Mutating a minibinder against a DUF1854 domain-containing protein

The target, a DUF1854 domain-containing protein from unclassified Armatimonadota: MKLFYAPEGRLRLTMEDRSHLDVVPAWAAPRTHPDRYLSLLDSKGKEILMLERLEDAGADNVEVLRQELRRRYLYSQVRRVNAVRMEFGATYWSVETDRGHRDFVTQSLQENAQWIDEEFLLLIDVEGNHYQVKPVSALDPDSLRRLRSVV

The starting binder: GLTQYQRLALGAPLANALNKDPELNKKLKKVLQKFAKVVKKGKLSIEKAEEIIVLAFKIAKAYLSSFEDKSEEEKKKVIKSKIKEIEDLINSN

Computed backbone of the complex, before any changes:
């Protein structure tokens, strides 16, 4: 099997008999078996296959998977919302995170601003980076007001 | 989230494993349907749901891979044992 980006930011999987677009790696048992049992999901969220260990993907594929896992699981924790502005179907964010200041763009908030629960908001920017607000109620009042104006 | 566990429990690798033995297929399907219902109702801890997903992976792996020294009867015995473990986790709260 071969994993690669084409175009940039869209992970593909080619096997001997088929190809998959927009493949998503997801840990299946992160609490009880950290770093093991990695599912590769198709664009509909259906499992294509599961790897017992990341290394089972083969040397060429492991680095691609690590890159995608970093994008999806190393969430920047939003500490403050300095500004948010909507224009022409895109939302422009300026935030402070545990990884520093970030300016980013989200398209289609319906698809890229996901409430995991009432206190956990996930934002996905146009480059595929993940930002989390958890818990939302811990934001300062101005940050919360700015956030609620768009989500 | 909950939907993620439902998707993983009904994944394609288990569907492929189900096709080779109709009796085991039927038993495993019933157990996974029960699992999906319990997960949807929030009646199962995340840790138990994760163990069930791992057991389902091991069933698929055992069914599709050759155990070097094991006969088809030994493979079926291992699979039946893991189905039982899944049932026990569902029923143990």
């Amino acid at each position: 099997m071969k994993l690669f980006y084409a175009p940039e930011g869209r992970l593909r999987l080619t096997m001997e008999d088929r190809s998959h677009l927009d493949v998503v790696p997801a840990w299946a048992a992160p609490r009880t078996h950290p770093d093991r049992y990695l599912s590769l999901l198709d664009s509909k969220g259906k499992e294509i296959l599961m790897l017992e260990r990341l290394e089972d993907a083969g040397a060429d594929n492991v680095e691609v998977l690590r890159q995608e896992l970093r994008r999806r699981y190393l969430y920047s924790q939003v500490r403050r919302v300095n500004a948010v502005r909507m224009e022409f179907g895109a939302t422009y964010w300026s935030v402070e995170t545990d990884r520093g200041h970030r300016d980013f763009v989200t398209q289609s908030l319906q698809e890229n601003a996901q409430w995991i629960d009432e206190e956990f908001l996930l934002l996905i920017d146009v480059e595929g980076n993940h930002y989390q607000v958890k818990p939302v109620s811990a934001l300062d009042p101005d940050s919360l007001r700015r956030l609620r104006s768009v989500v | 989230g909950l939907t993620q566990y439902q998707r993983l429990a009904l994944g394609a690798p288990l569907a492929n494993a189900l096709n080779k033995d109709p009796e085991l297929n039927k038993k495993l399907k019933k157990v996974l349907q029960k699992f999906a219902k319990v997960v949807k109702k929030g009646k199962l801890s995340i840790e138990k749901a994760e163990e069930i997903i791992v057991l389902a992976f091991k069933i698929a792996k055992a069914y599709l891979s050759s155990f070097e020294d094991k006969s088809e009867e030994e493979k079926k015995k291992v699979i039946k044992s893991k189905i039982k473990e899944i049932e026990d986790l569902i029923n143990s709260n």

Every structure and binding outcome here is a computed prediction, with no experimental measurement behind it.

What is the verdict on A9I/P13A: tighter, looser or the same? Tighter, by prediction. In the binder's first helix, Ala9 has no steady contact, whereas Ile9 reaches the target's Ala26, Ala28 and Ser39. Ala13 gives up proline's contact with target Glu47. The pose shifts, taking binder Leu8 off Ala28 and settling Tyr5 against Val24, Ala26 and Leu41. Better nonpolar packing is a plausible reason, though neither mutation is tested alone. Both carry forward.

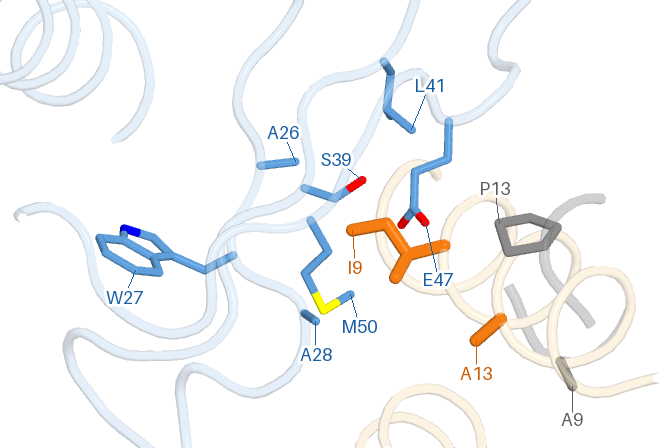
A9I/P13A near target Ala26, Ala28, Ser39 and Glu47, with old side chains gray, new ones orange and target residues blue. Only one of the repeated predictions is pictured each time, with dashes for its possible hydrogen bonds; the description keeps to bonds found in a majority of the models.

Is Q6N/I9L/K61F bad news for binding? Yes, predicted binding suffers badly, and no reliable pose emerges. Binder Gln6 had hydrogen-bonded to the backbone of target Ala28, and asparagine may be too short to do so. Leucine reshapes the packing at position 9, while Phe61, in the third helix, cannot keep lysine's salt bridge to target Glu52.

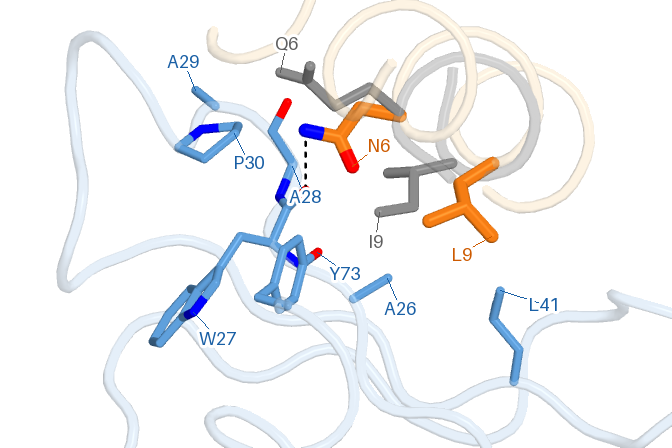
I9L and Q6N beside target Ala26, Ala28 and Pro30.

Does Y5F/Q6S/E50D improve binding? No, it is predicted to be far worse, with no convincing placement on the target. Glu50, in the binder's third helix, had hydrogen-bonded to the target backbone at Arg31 and Thr32, and to Thr32's side chain. Aspartate keeps the charge but probably lacks the reach. Position 6 is shortened too, and position 5 loses its hydroxyl, so the blame cannot be divided.

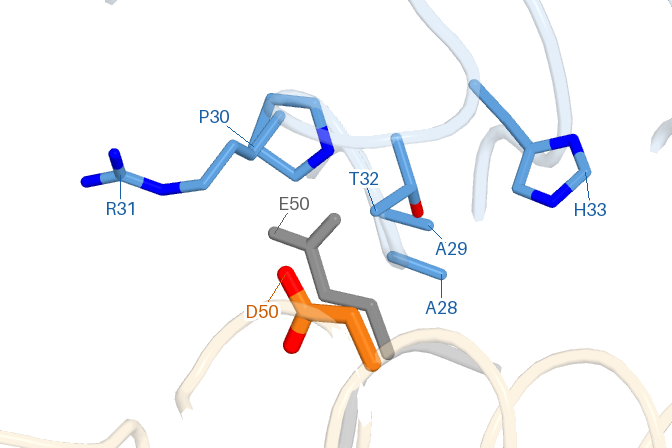
E50D against the target loop from Ala28 to His33.

Compared with the best design so far, does I46Q/E47V/F57L bind better? No, predicted binding declines steeply and the pose is uncertain. Binder Ile46 and Glu47 had both met target Arg31, one by packing and the other by a salt bridge, which valine cannot form. Leucine also offers less surface than Phe57, whose ring lay against the target's Tyr37, Met50 and Glu52.

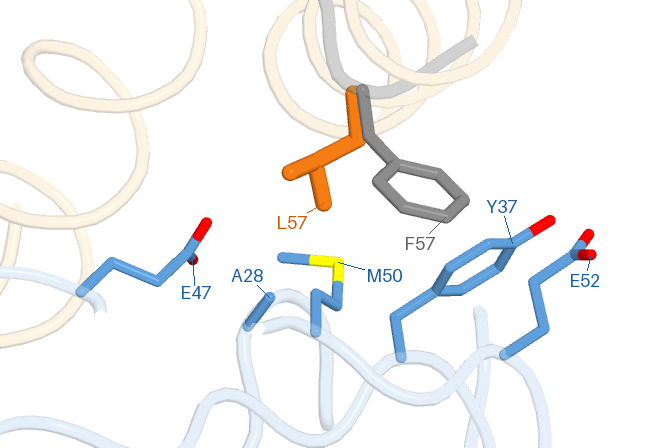
F57L among target Tyr37, Met50 and Glu52.

Would L8K/E50L/E51D hurt how this binder sticks? Yes, it is predicted to hurt greatly, leaving no trustworthy pose. Leucine's side chain cannot make any of binder Glu50's hydrogen bonds. Shortening Glu51 also endangers its hydrogen bond to target His33, and Lys8 brings a charge where leucine rested on target Gly45.

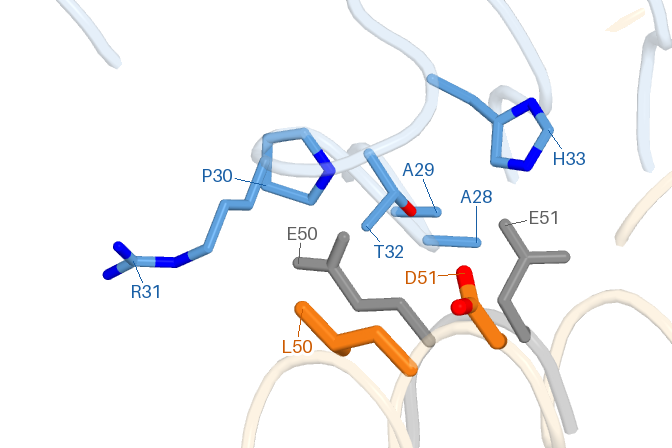
E50L/E51D beside target Arg31, Thr32 and His33.

Would Y5R/I46D/E87K help or hurt the interaction? Hurt, and heavily, in the prediction. Binder Arg5 keeps tyrosine's contacts with target Ala26 and Leu41 but loses Val24, and binder Glu51 stops packing on His33. Position 87, in the fourth helix, has no steady contact either way. Asp46 actually gains a salt bridge to target Arg31, so a new charge pair does not guarantee a better design.

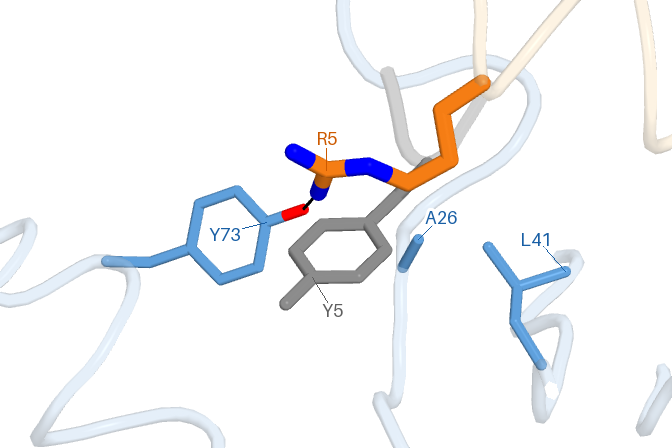
Y5R near target Ala26, Leu41 and Tyr73.

And Q6M/L8E: tighter, looser or unchanged? Much looser, as modelled. Binder Met6 loses both glutamine's hydrogen bond to target Ala28 and its packing on Pro30, while Glu8 still touches Gly45. Nearby, binder Tyr5 slips off Val24 and Ile9 off Ala26, suggesting that the first helix sits less snugly.

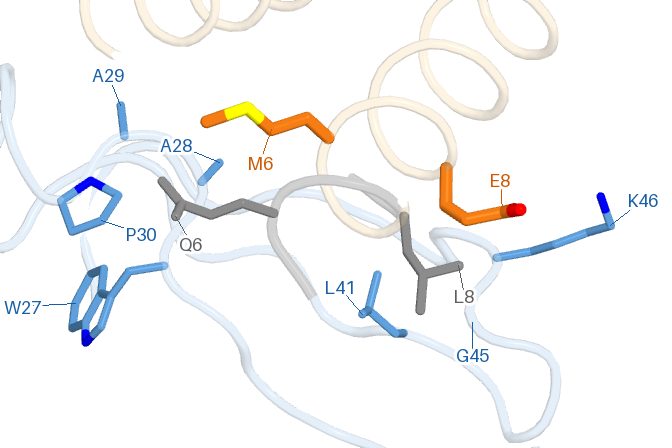
Q6M/L8E with target Ala28, Pro30 and Gly45.

Does Q6V/E50M spell trouble? Yes, predicted binding falls sharply, and the binder finds no dependable position. Both mutations put nonpolar side chains where the binder had hydrogen-bonded to the target's backbone. Methionine has roughly glutamate's reach, so length alone seems insufficient, although Val6 could also be responsible.

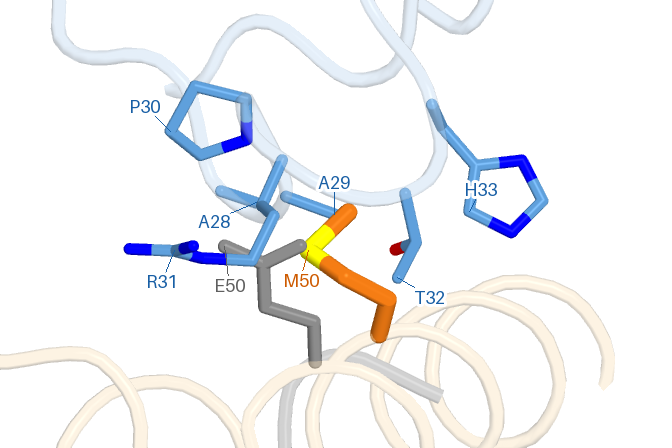
E50M beside target Ala29, Arg31 and Thr32.

Is binding improved by L14F/I46D/S81D? No, it is predicted to be worse. Binder positions 14 and 81 make no steady target contact before or after, and Asp46 again pairs with target Arg31. Binder Phe57 and Lys58 pick up contacts, but Tyr5 leaves target Leu41, and Glu51 and Val54 lose their packing on His33. Those losses may outweigh the salt bridge.

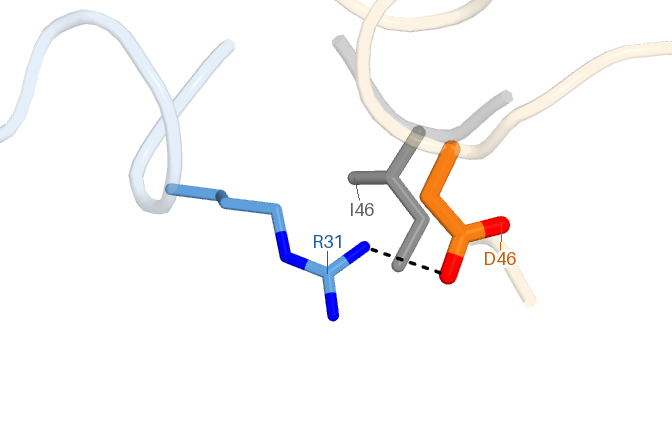
I46D next to target Arg31.

Against the best design so far, has binding improved with Y5E/A12N/I90L? Yes, predicted binding has improved. Binder Glu5 gives up tyrosine's packing on Val24 and Leu41, keeps Ala26, and forms a salt bridge with target Arg72. That positive neighbor might also explain why arginine fared poorly here. Where binder Ala12 only touched target Glu47, Asn12 also meets Lys46 and hydrogen-bonds to Gly45's backbone. Leu90, like the isoleucine before it, has no steady contact. The new polar pairings are the likely gain, and all three mutations carry forward together.

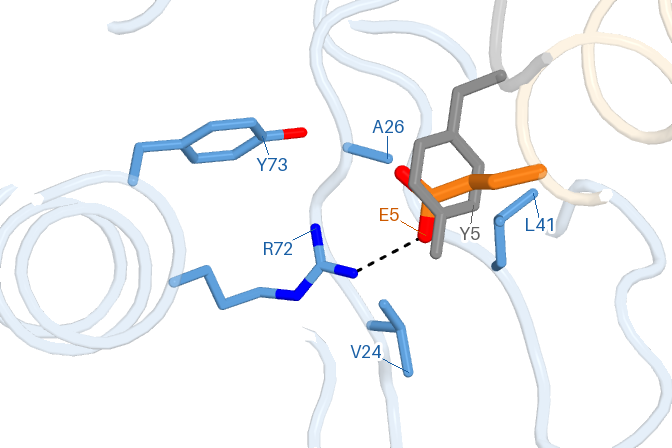
Y5E among target Val24, Ala26, Leu41 and Arg72.

Would L2V/I46N weaken the binder's hold? Yes, it is expected to. Binder position 2 only grazes the target with either residue. Ile46 now lies against both target Arg31 and Gln114, but asparagine keeps only Arg31. The salt bridge to that arginine passes from binder Glu47 to Glu50, and Ile9 and Val54 each lose a contact. Isoleucine's nonpolar bulk may fit this spot better.

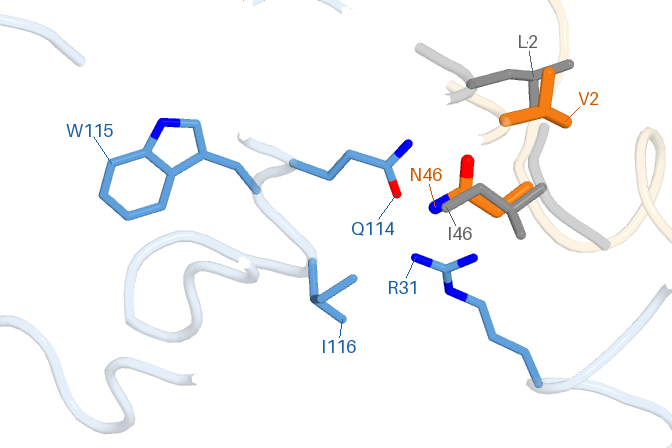
I46N and L2V near target Arg31 and Gln114.

Does I46D/V54E help or hurt? It hurts severely in the prediction, with no credible pose. Binder Ile46 had packed on target Arg31 and Gln114, and Val54 on the rings of His33 and Tyr37. Both become acids, and burying a charge against those rings is probably costly.

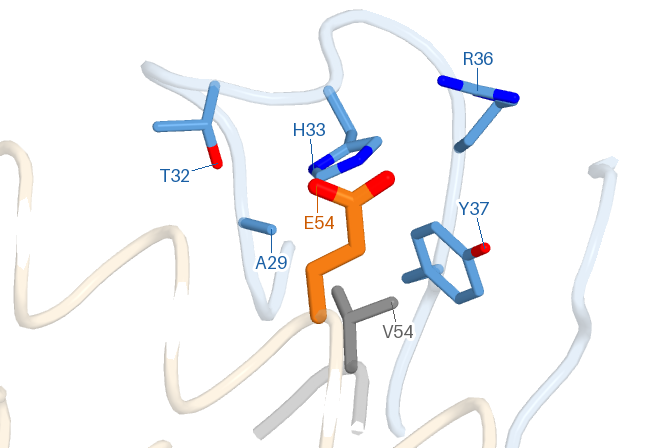
V54E facing target His33 and Tyr37.

What about E51D/A62V: tighter, looser or level? Looser, by prediction. Binder position 51 now only skims the target, at Thr32 before and His33 after, and position 62 has no steady contact. Binder Leu8 and Phe57 gain packing, while Ile9 loses target Leu41, Val54 loses His33, and Asn16 loses its hydrogen bond to target Glu47. The mutated residues' own contacts do not explain the decline.

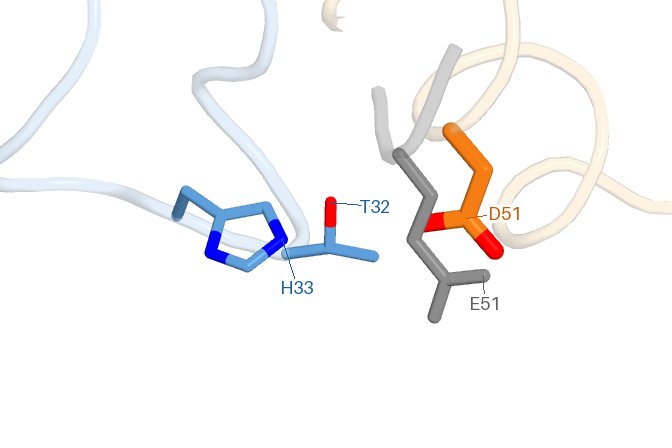
E51D near target Thr32 and His33.

Is N25K/K61L/E68K bad for binding? Yes, predicted binding suffers. Binder positions 25 and 68 make no steady target contact. Leu61 trades lysine's salt bridge with target Glu52 for packing on Met50. Binder Phe57 gains other neighbors but also leaves Glu52, and Ile9 and Asn16 lose contacts again. Nonpolar packing seems a poor substitute for this charge pair.

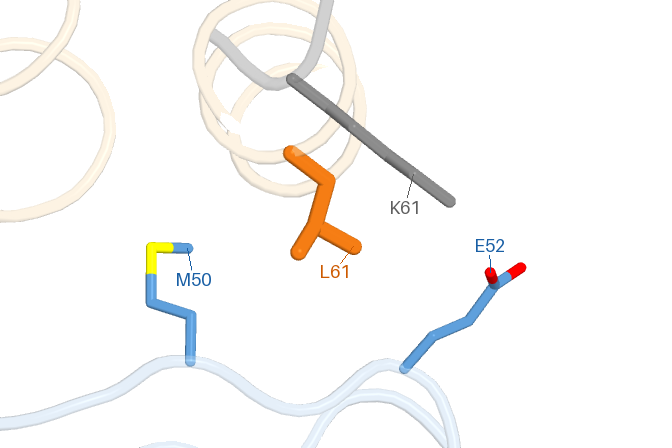
K61L beside target Met50 and Glu52.

Does N19K/E51D/K61L improve binding? No, it is predicted to be worse. Binder position 19 has no steady contact, Asp51 only brushes the target, and Leu61 again exchanges Glu52 for Met50. Binder Glu47's salt bridge to target Arg31 also disappears. This supports keeping Lys61, although no candidate changes it alone.

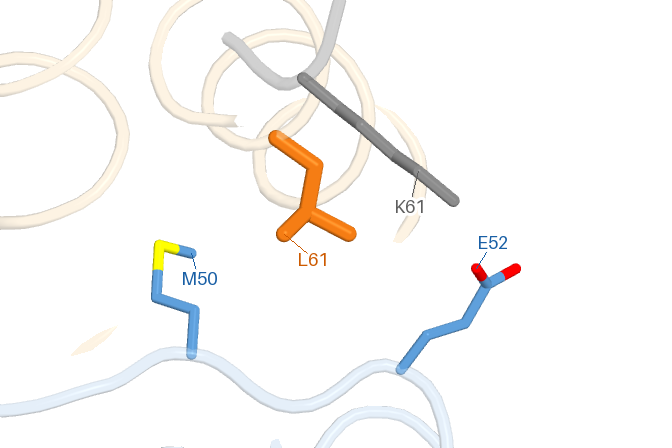
K61L with target Met50 and Glu52.

The best design overall combines A9I/P13A with Y5E/A12N/I90L. It is predicted to bind far better than the starting binder, with a confidently modelled interface.

Its sequence: GLTQEQRLILGNALANALNKDPELNKKLKKVLQKFAKVVKKGKLSIEKAEEIIVLAFKIAKAYLSSFEDKSEEEKKKVIKSKIKEIEDLLNSN

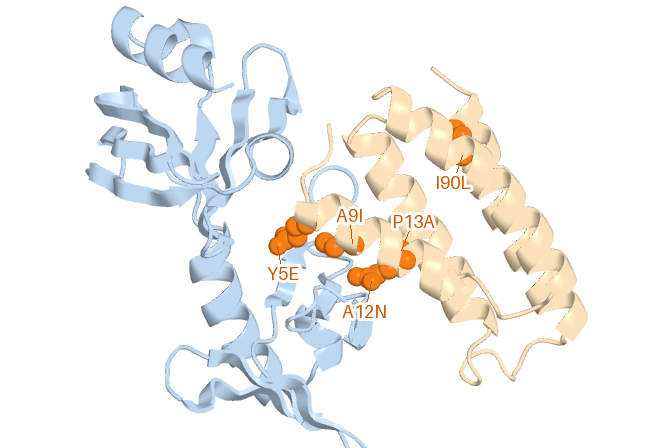
The final complex, with the target pale blue, the binder pale orange and side chains that differ from the start as orange spheres.

So what does this target want? On the binder's first helix, the predictions favor an acid at position 5 for target Arg72, isoleucine at 9 for Ala28, Ser39 and Leu41, and asparagines at 12 and 16 to hydrogen-bond with Gly45 and Glu47. They also favor keeping Gln6, which in the final model bonds to target Gln114.

On the third helix, they favor nonpolar Ile46 and acidic Glu47 around target Arg31, and a full-length glutamate at 50 for the backbone of Arg31 and Thr32. Farther along, they favor small, nonpolar Val54 against the target's His33 and Tyr37, aromatic Phe57 against Tyr37 and Met50, and positive Lys61 for Glu52.

Since mutations always come in groups, each preference is an inference. Still, the predictions argue against replacing Gln6 or Glu50, making positions 46 or 54 polar, shortening Glu51, or giving up the charge at 61.